# Designing a minibinder against a sigma-70 family factor

A tryptophan on a helix of the target marks one end of this binding site, which continues across leucine-rich surfaces bordered by arginines. The target is a sigma-70 family RNA polymerase sigma factor from Gammaproteobacteria, and the binder is a helical protein of 67 residues. All structures and binding effects here are computed, and would need experiments to confirm them.

Target sequence: MKERKTPSLLDKLGRNRRLRHEICAQRERLYRLAWSWSHDQHLAEDLVQETQARALAKLDSLRDEDRLAVWLTRIMANLFRDQFRRQREETGQEMEPVHEETPEEAAGRSQLVQRTREAIAALNDDHRQIITLVDLAGFSYADTALILDVPVGTVMSRLSRARGRLREQLRQVHEEGRVVVPLRKRNSP

Starting binder: MADDFEDEIIIRILKRVIKEMLSPAFFPDDKKFIKLSIKSLNSVEDVLRFADQIFAYEEKIKKKKKK

Structure prediction before any mutation:
């Protein structure tokens, strides 16, 4: 019933094997986040691989096994900040569209999808990380604050702004679908 | 493929944004129905079309309140 404060050597060996397995099992979740942050398949793969490598090297630093996902994601967020800074210095690019479609190719359906992709890509890095951590990955506000090393109030305000920008983009798409035929060249400022 | 992966991410984000930003003016039963209806949507286009219906409903509610 009661747990010991000082685990035996056999308990520690079992813990490390379990954690190594769980770190590997987190790959898909980490990759979804990394891809969402970078929109670059190679950077996302490198980020996940380096995250896992650093986690394996630091298993003794993890105090609470129930916090593994938060801990891994914090390591990755720190690495992304370094990779993002390095990428900006090297190319001067902040965001690249992976795929562009013309309206002719995108006969309405893909046009709506493309605008949504563009709205997400137009979020700054801080807002994109917040919305993907909370809304994609399902982390609590407190855990997101730990991951990004910011106050919970900052998480809440950034999340509200990020969601608001996406909601406004959705509303704009809705309003464009309702615009009447004479859109252009009427006497307007 | 890569397009399906991105779409899955977008769908999950959009569904959450819609659920978290439903107008306070909606009745609780309407919010519950909307949240249940979103679960069955499997494409970005379907989610966006559903959002369009939600905005239309919100506009209808706003017209009644201006009176």
């Amino acid at each position: 019933m009661k747990e010991r404060k000082t685990p035996s050597l056999l308990d520690k060996l079992g813990r490390n094997r379990r954690l190594r397995h769980e770190i590997c099992a987190q790959r898909e979740r980490l990759y979804r986040l990394a891809w969402s942050w970078s929109h670059d398949q190679h950077l996302a793969e490198d980020l996940v691989q380096e995250t896992q490598a650093r986690a394996l090297a630091k298993l003794d630093s993890l105090r609470d096994e129930d916090r593994l996902a938060v801990w891994l994601t914090r390591i990755m967020a720190n690495l992304f900040r370094d990779q993002f800074r390095r990428q900006r210095e090297e190319t001067g690019q902040e965001m690249e569209p992976v795929h562009e479609e013309t309206p002719e190719e995108a006969a309405g359906r893909s046009q709506l999808v493309q605008r949504t992709r563009e709205a997400i890509a137009a979020l700054n890095d801080d807002h994109r990380q917040i919305i993907t951590l909370v809304d994609l990955a399902g982390f609590s506000y407190a855990d997101t604050a730990l991951i990004l090393d910011v106050p919970v109030g900052t998480v809440m305000s950034r999340l509200s702004r990020a969601r608001g920008r996406l909601r406004e983009q959705l509303r704009q798409v809705h309003e464009e679908g309702r615009v009447v035929v004479p859109l252009r060249k009427r006497n307007s400022p | 493929m890569a397009d399906d992966f991105e779409d899955e991410i977008i769908i999950r984000i959009l569904k959450r944004v819609i659920k978290e930003m439903l107008s306070p003016a909606f009745f609780p039963d309407d919010k519950k129905f909307i949240k249940l209806s979103i679960k069955s949507l499997n494409s970005v286009e379907d989610v966006l079309r559903f959002a369009d219906q939600i905005f239309a409903y919100e506009e209808k509610i706003k017209k009644k309140k201006k009176k």

The binder's helix 1 runs from Phe5, against the target's Trp35, to Glu20 and Met21, beside the target's Arg163. Its helix 3 lays Leu48 against target Leu112, and Phe55 against target Arg167, Leu170, Arg171 and His174. Each round applies script-chosen mutations to the running best, initially the starting binder.

## Helix 1 and the target's arginines

Round 1 puts tyrosine in place of Phe5, leucine in place of Arg16 and arginine in place of Ala56. The variant is predicted to bind far worse. Before the change, Phe5 rests on target Tyr31, Arg32 and Trp35, Arg16 on target Asp135, and Ala56 grazes target His174. The variant cannot be placed reliably on the target, so its contacts offer no explanation.

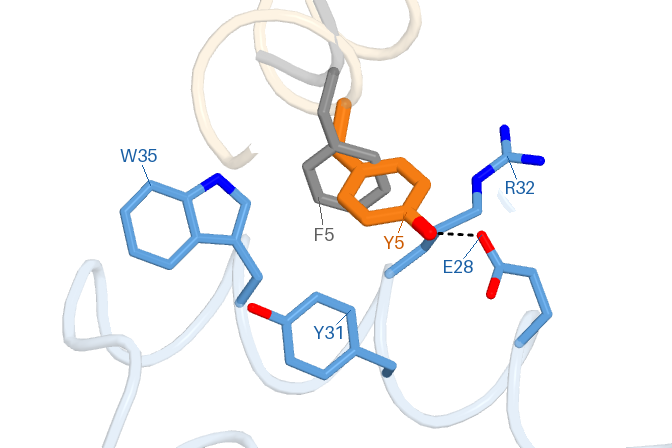
Tyrosine in place of Phe5 near target Tyr31, Arg32 and Trp35, with the old side chain gray, the new one orange and target residues blue. Each close-up shows one of several predicted models, with close polar atoms joined by dashes; the text follows the consensus of the predictions, so the two can differ.

Round 2 tries glycine in place of Arg16, which is predicted to improve binding greatly and gives a new running best. The arginine lies against target Asp135 but brings its positive charge close to target Arg163. Glycine only brushes either residue, and binder Val17 now settles against Arg163 while Ile13 reaches target Ile120. Binder Met21 loses Arg163, and Glu58 loses its salt bridge to target Arg167. Relief of repulsion and crowding probably outweighs those losses.

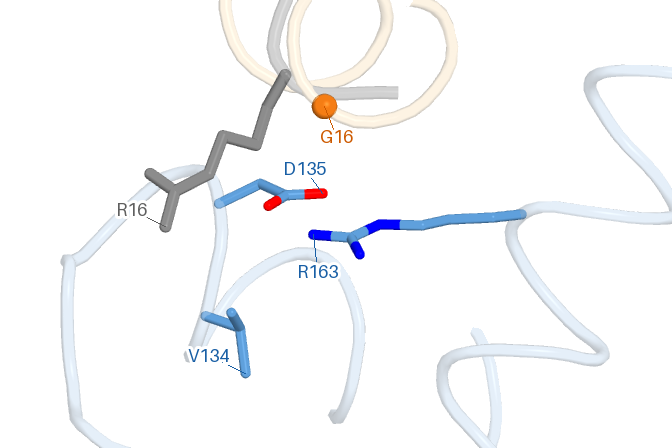
Glycine in place of Arg16, beside target Val134, Asp135 and Arg163.

Round 3 combines glutamine in place of Glu6, proline in place of Glu8 and phenylalanine in place of Glu45. It comes out far behind in the prediction, with no dependable binding geometry. The mutations remove the charges that pair Glu6 with target Arg117 and Glu45 with target Arg109. Glu8 hardly meets the target, but proline there may disrupt helix 1.

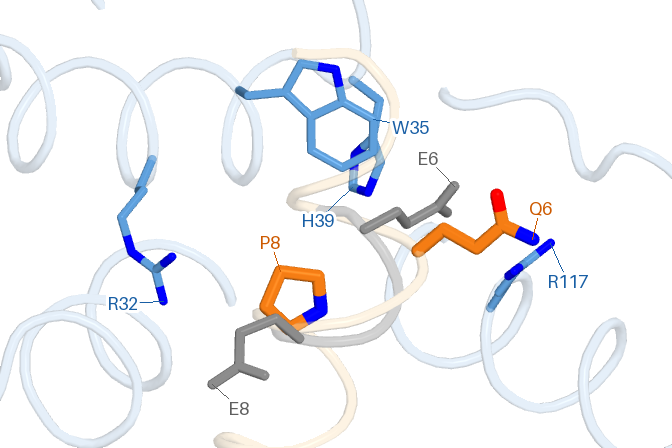
Glutamine in place of Glu6 and proline in place of Glu8, overlaid on the earlier design's pose near target Arg32, Trp35 and Arg117.

Round 4 puts lysine in place of each of Glu20, Glu45 and Phe55, and is predicted to impair binding severely. The glutamates form salt bridges with target Arg163 and Arg109, respectively, and Phe55 is flanked by target arginines. The variant's position is uncertain, but repulsion is a plausible cause.

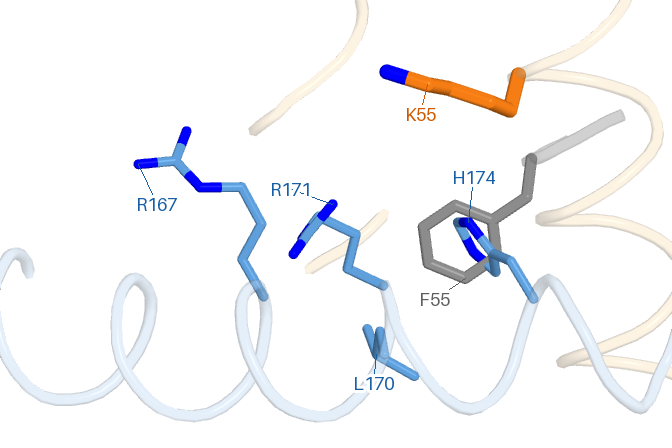
Lysine in place of Phe55, among target Arg167, Leu170, Arg171 and His174.

## The surface from Arg163 to His174

Round 5 brings leucine in place of Val44, tryptophan in place of Phe55 and phenylalanine in place of Glu58. Predicted binding is far worse. Leu44 keeps the contact with target Val113, but Trp55 loses target Leu170 and His174, and Phe58 gives up a salt bridge to target Arg171 without finding another partner. The larger ring at position 55 may fit poorly, though its effect is not isolated.

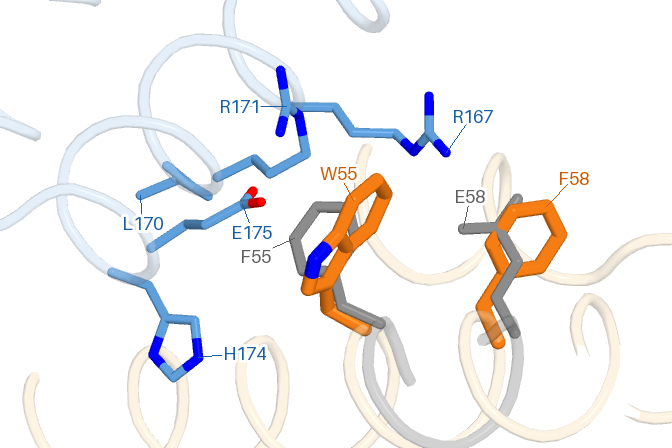
Tryptophan in place of Phe55 and phenylalanine in place of Glu58, near target Arg167, Leu170, Arg171 and His174.

Round 6 introduces methionine in place of Glu8, aspartate in place of Glu20 and histidine in place of Leu48. It comes out ahead in the prediction, and all three mutations are kept. Met8 lies against target Arg32, which the glutamate only skims. Asp20 retains the salt bridge to target Arg163 and adds one to Arg167. Where Leu48 meets target Leu112, His48 also reaches Leu170 and Val173 and hydrogen-bonds to Thr116. Nearby, binder Glu45 trades its salt bridge with target Arg109 for a hydrogen bond to Ser110. Any of the mutations could account for the gain.

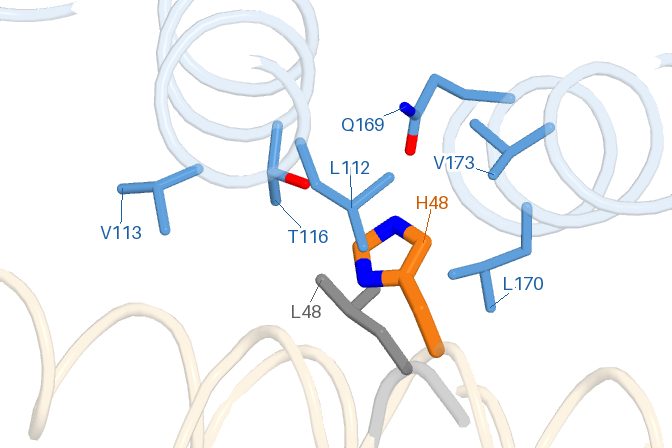
Histidine in place of Leu48, among target Leu112, Thr116, Leu170 and Val173.

In round 7, asparagine in place of Asp20 is predicted to impair binding sharply. Asparagine is similar in size and still touches target Arg163, but cannot form the salt bridges to Arg163 and Arg167. New contacts from binder Met21 and Glu58 to these arginines do not compensate, which suggests that the negative charge at position 20 is what matters.

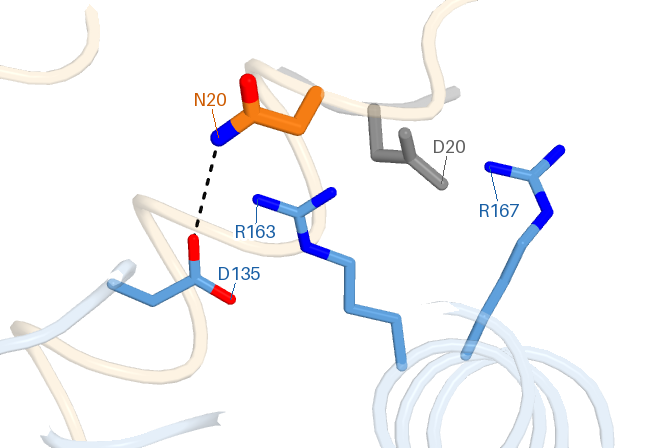
Asparagine in place of Asp20, near target Asp135, Arg163 and Arg167.

Round 8 sets glutamate in place of Gly16, glutamine in place of Phe55 and tryptophan in place of Glu59, and falls far behind in the prediction. Glu16 presses a negative charge against target Asp135. Gln55 keeps target Arg171 but loses Leu170 and His174, while Trp59 forfeits the salt bridge to target Arg178. Each could contribute.

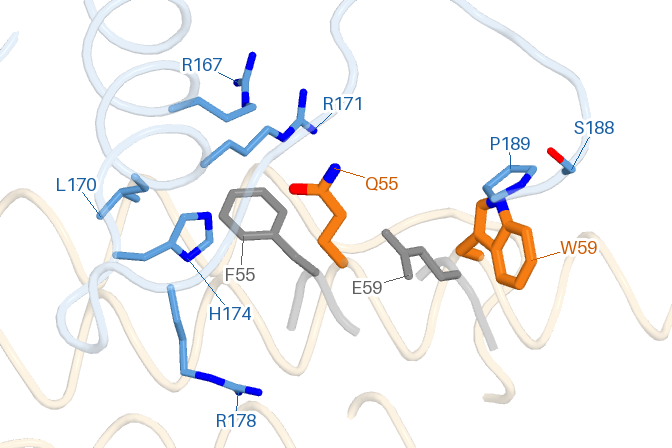
Glutamine in place of Phe55 and tryptophan in place of Glu59, near target Leu170, Arg171, His174 and Arg178.

## The nonpolar patches at Trp35 and Leu170

Round 9 has glutamate in place of Phe5, alanine in place of Val17 and tryptophan in place of Glu58. It is predicted to bind worse. Glu5 lets go of target Tyr31, Arg32 and Trp35, although binder Met1 moves onto part of that patch. Ala17 still meets target Arg163 but falls short of Leu166 and Arg167. Position 58 does little before or after, so lost packing along helix 1 is the likelier cause.

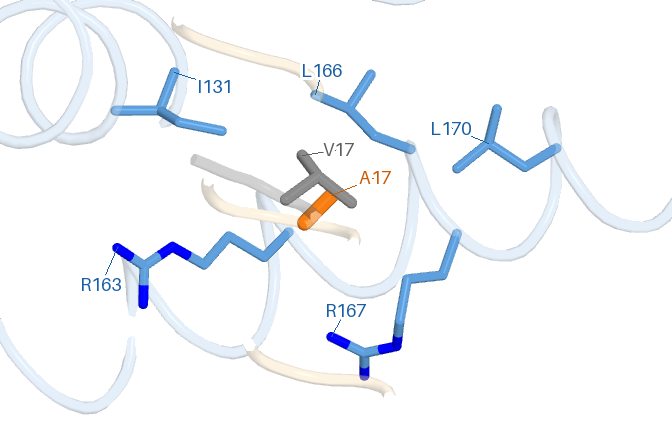
Alanine in place of Val17, near target Arg163, Leu166 and Arg167.

With proline in place of Met8, phenylalanine in place of Glu45 and tryptophan in place of His48, round 10 is predicted to bind much worse. Pro8 leaves target Arg32 and may distort its helix. Phe45 exchanges the hydrogen bond to target Ser110 for contact with Leu112. Trp48 keeps target Leu112 and Val173 but loses Thr116 and Leu170, perhaps because it is too bulky to sit as histidine does.

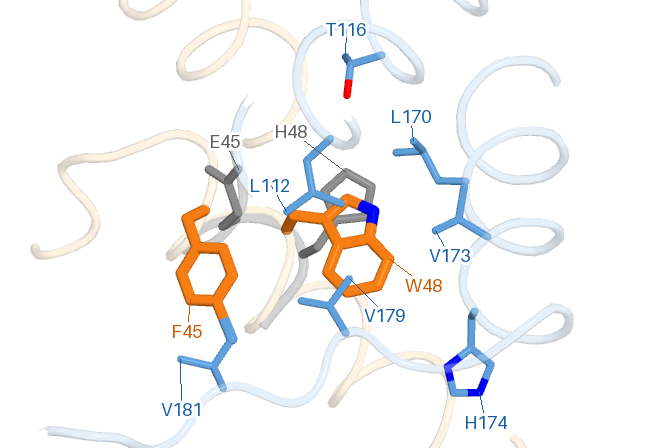
Tryptophan in place of His48 and phenylalanine in place of Glu45, near target Leu112, Thr116, Leu170 and Val173.

Round 11 uses proline in place of Asp20, tyrosine in place of Phe55 and tryptophan in place of Glu59. The prediction puts it far behind. Tyr55 preserves the ring's contacts and adds a hydrogen bond to the backbone of target Arg167. However, Pro20 loses the salt bridges to target Arg163 and Arg167, and Trp59 the one to Arg178. Those losses could mask whatever tyrosine does alone.

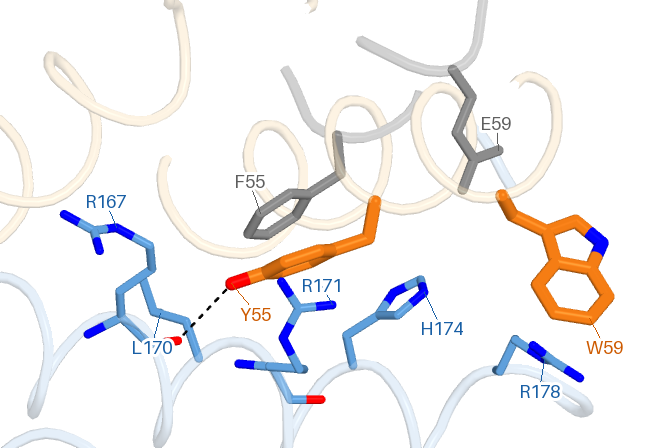
Tyrosine in place of Phe55 and tryptophan in place of Glu59, near target Arg167, Leu170, His174 and Arg178.

Round 12 puts methionine in place of Phe5, lysine in place of Gly16 and leucine in place of Phe55. Together they are predicted to impair binding. Met5 covers the same target residues as phenylalanine. Lys16 touches target Asp135 without forming a salt bridge, and Leu55 no longer reaches target Leu170. Renewed bulk at position 16 or reduced packing at 55 may be responsible.

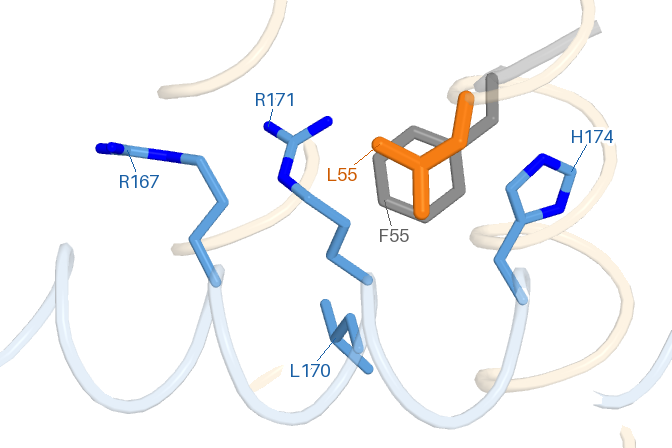
Leucine in place of Phe55, among target Arg167, Leu170, Arg171 and His174.

## Helix 3 and the loop before it

Round 13, glutamate in place of Asn42, leaves predicted binding about the same, and the running best stands. Neither side chain at this loop position makes lasting contact with the target.

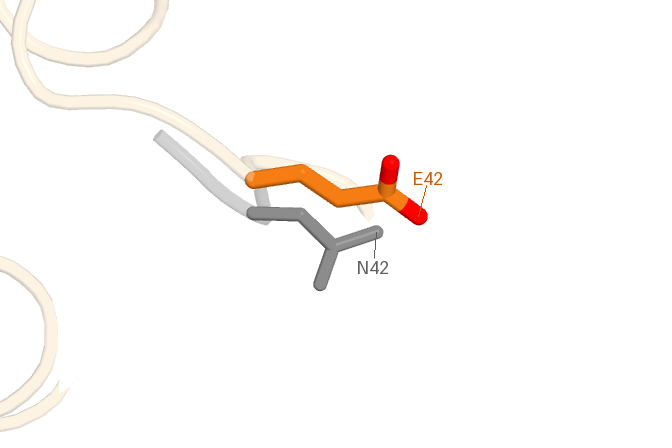
Glutamate in place of Asn42, with no target residue close enough to draw.

Round 14 joins lysine in place of Arg12, serine in place of Asp52 and histidine in place of Phe55. It comes out behind in the prediction. Lys12 stays against target Leu136 but loses the hydrogen bond to its backbone. Ser52 preserves the hydrogen bond to target His174. His55 loses target Leu170, possibly because a polar ring suits that leucine less well.

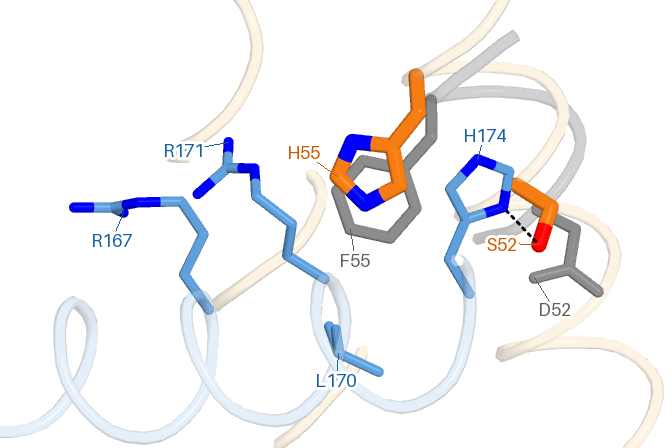
Histidine in place of Phe55 and serine in place of Asp52, near target Leu170, Arg171 and His174.

Round 15 tests asparagine in place of Phe55 alone, and the variant is predicted to bind worse. The small polar side chain holds none of the ring's contacts with target Leu170, Arg171 and His174. This is the most direct evidence that packing here contributes.

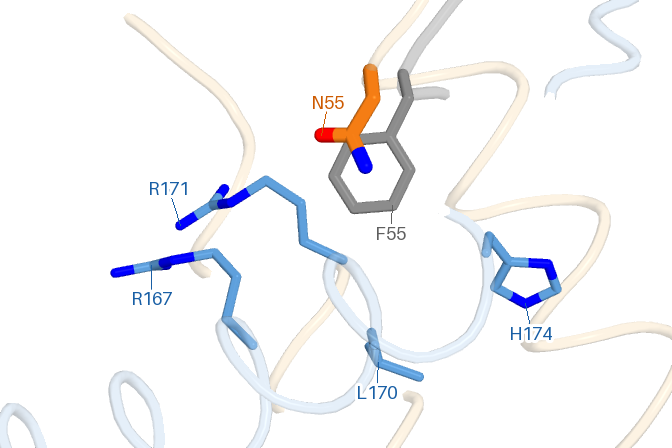
Asparagine in place of Phe55, near target Arg167, Leu170, Arg171 and His174.

## The first turns of helix 1

Round 16 has methionine in place of Phe5, valine in place of Asp7 and isoleucine in place of Ala56. The set is predicted to improve binding and becomes the running best. Met5 retains target Tyr31, Arg32 and Trp35. Val7 swaps a salt bridge to target Arg109 for nonpolar contact with Val113, and Ile56 just reaches target His174, which the alanine does not. Added hydrophobic contact may explain the gain, but no mutation can be credited individually.

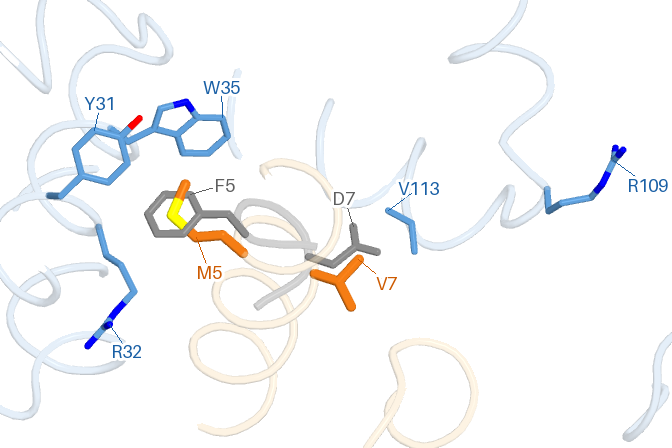
Methionine in place of Phe5 and valine in place of Asp7, near target Tyr31, Arg32, Trp35, Arg109 and Val113.

In round 17, lysine in place of Arg12 makes little difference to predicted binding and is not kept. Lysine remains against target Leu136, loses the backbone hydrogen bond and sits near the like charge of target Arg32. That bond therefore seems dispensable, which points to the other mutations as the cause in round 14.

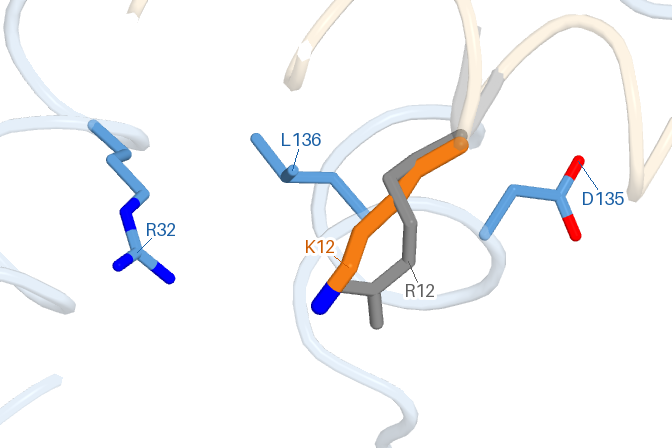
Lysine in place of Arg12, near target Arg32, Asp135 and Leu136.

Round 18 combines valine in place of Ile9, phenylalanine in place of Glu45 and lysine in place of Glu59. It is predicted to bind worse. The shorter Val9 keeps target Leu136 but loses Trp35, and Phe45 loses the hydrogen bond to target Ser110. Lys59 pairs with target Glu175 instead of Arg178. Their separate effects are unresolved.

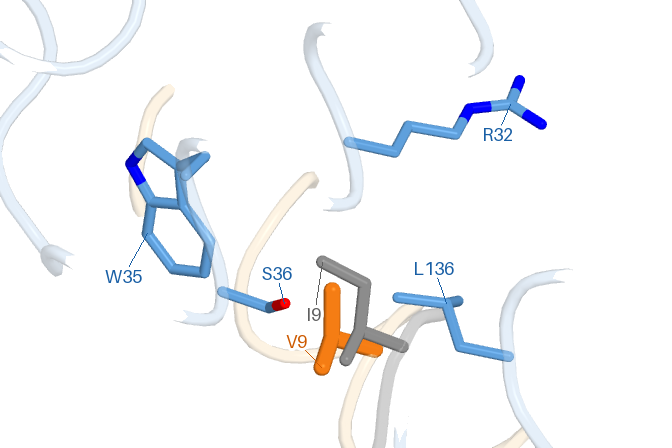
Valine in place of Ile9, near target Arg32, Trp35, Ser36 and Leu136.

## The interface as a whole

The best design overall comes from round 16 and carries Met5, Val7, Met8, Gly16, Asp20, His48 and Ile56. It is predicted to bind far better than the starting binder, with a confidently modelled interface.

Final binder: MADDMEVMIIIRILKGVIKDMLSPAFFPDDKKFIKLSIKSLNSVEDVHRFADQIFIYEEKIKKKKKK

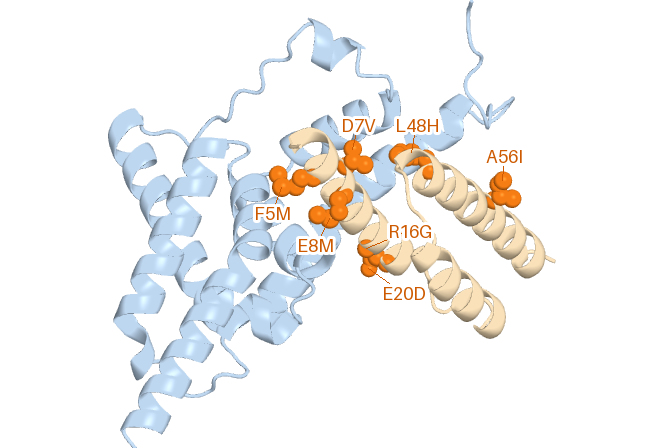
The final complex, with the target pale blue, the binder pale orange and side chains that differ from the start as orange spheres.

Along helix 1, the predictions favor a nonpolar face: methionine or phenylalanine at position 5 and isoleucine at 9 against target Trp35, and valine at 17 against target Leu166. Val7 and Met8 extend that face, though their support comes from combined mutations. Binder Ile10, Ile13 and Leu14 also line the interface but remain untested. The clearest preferences lie beside target Arg163, where single mutations favor glycine over arginine at position 16 and a negative charge at 20.

On helix 3, the predictions favor phenylalanine at position 55 against target Leu170, Arg171 and His174, and, less certainly, histidine at 48 among target Leu112, Leu170 and Val173. Glutamates at 45 and 59 supply polar contacts at the edges, and every variant replacing them falls behind, always alongside other mutations. The predictions argue against neutralizing position 20 or putting a small polar residue at 55. More tentatively, they disfavor long side chains at 16, tryptophan at 48 or 55, proline within helix 1 and added positive charge facing the target's arginines.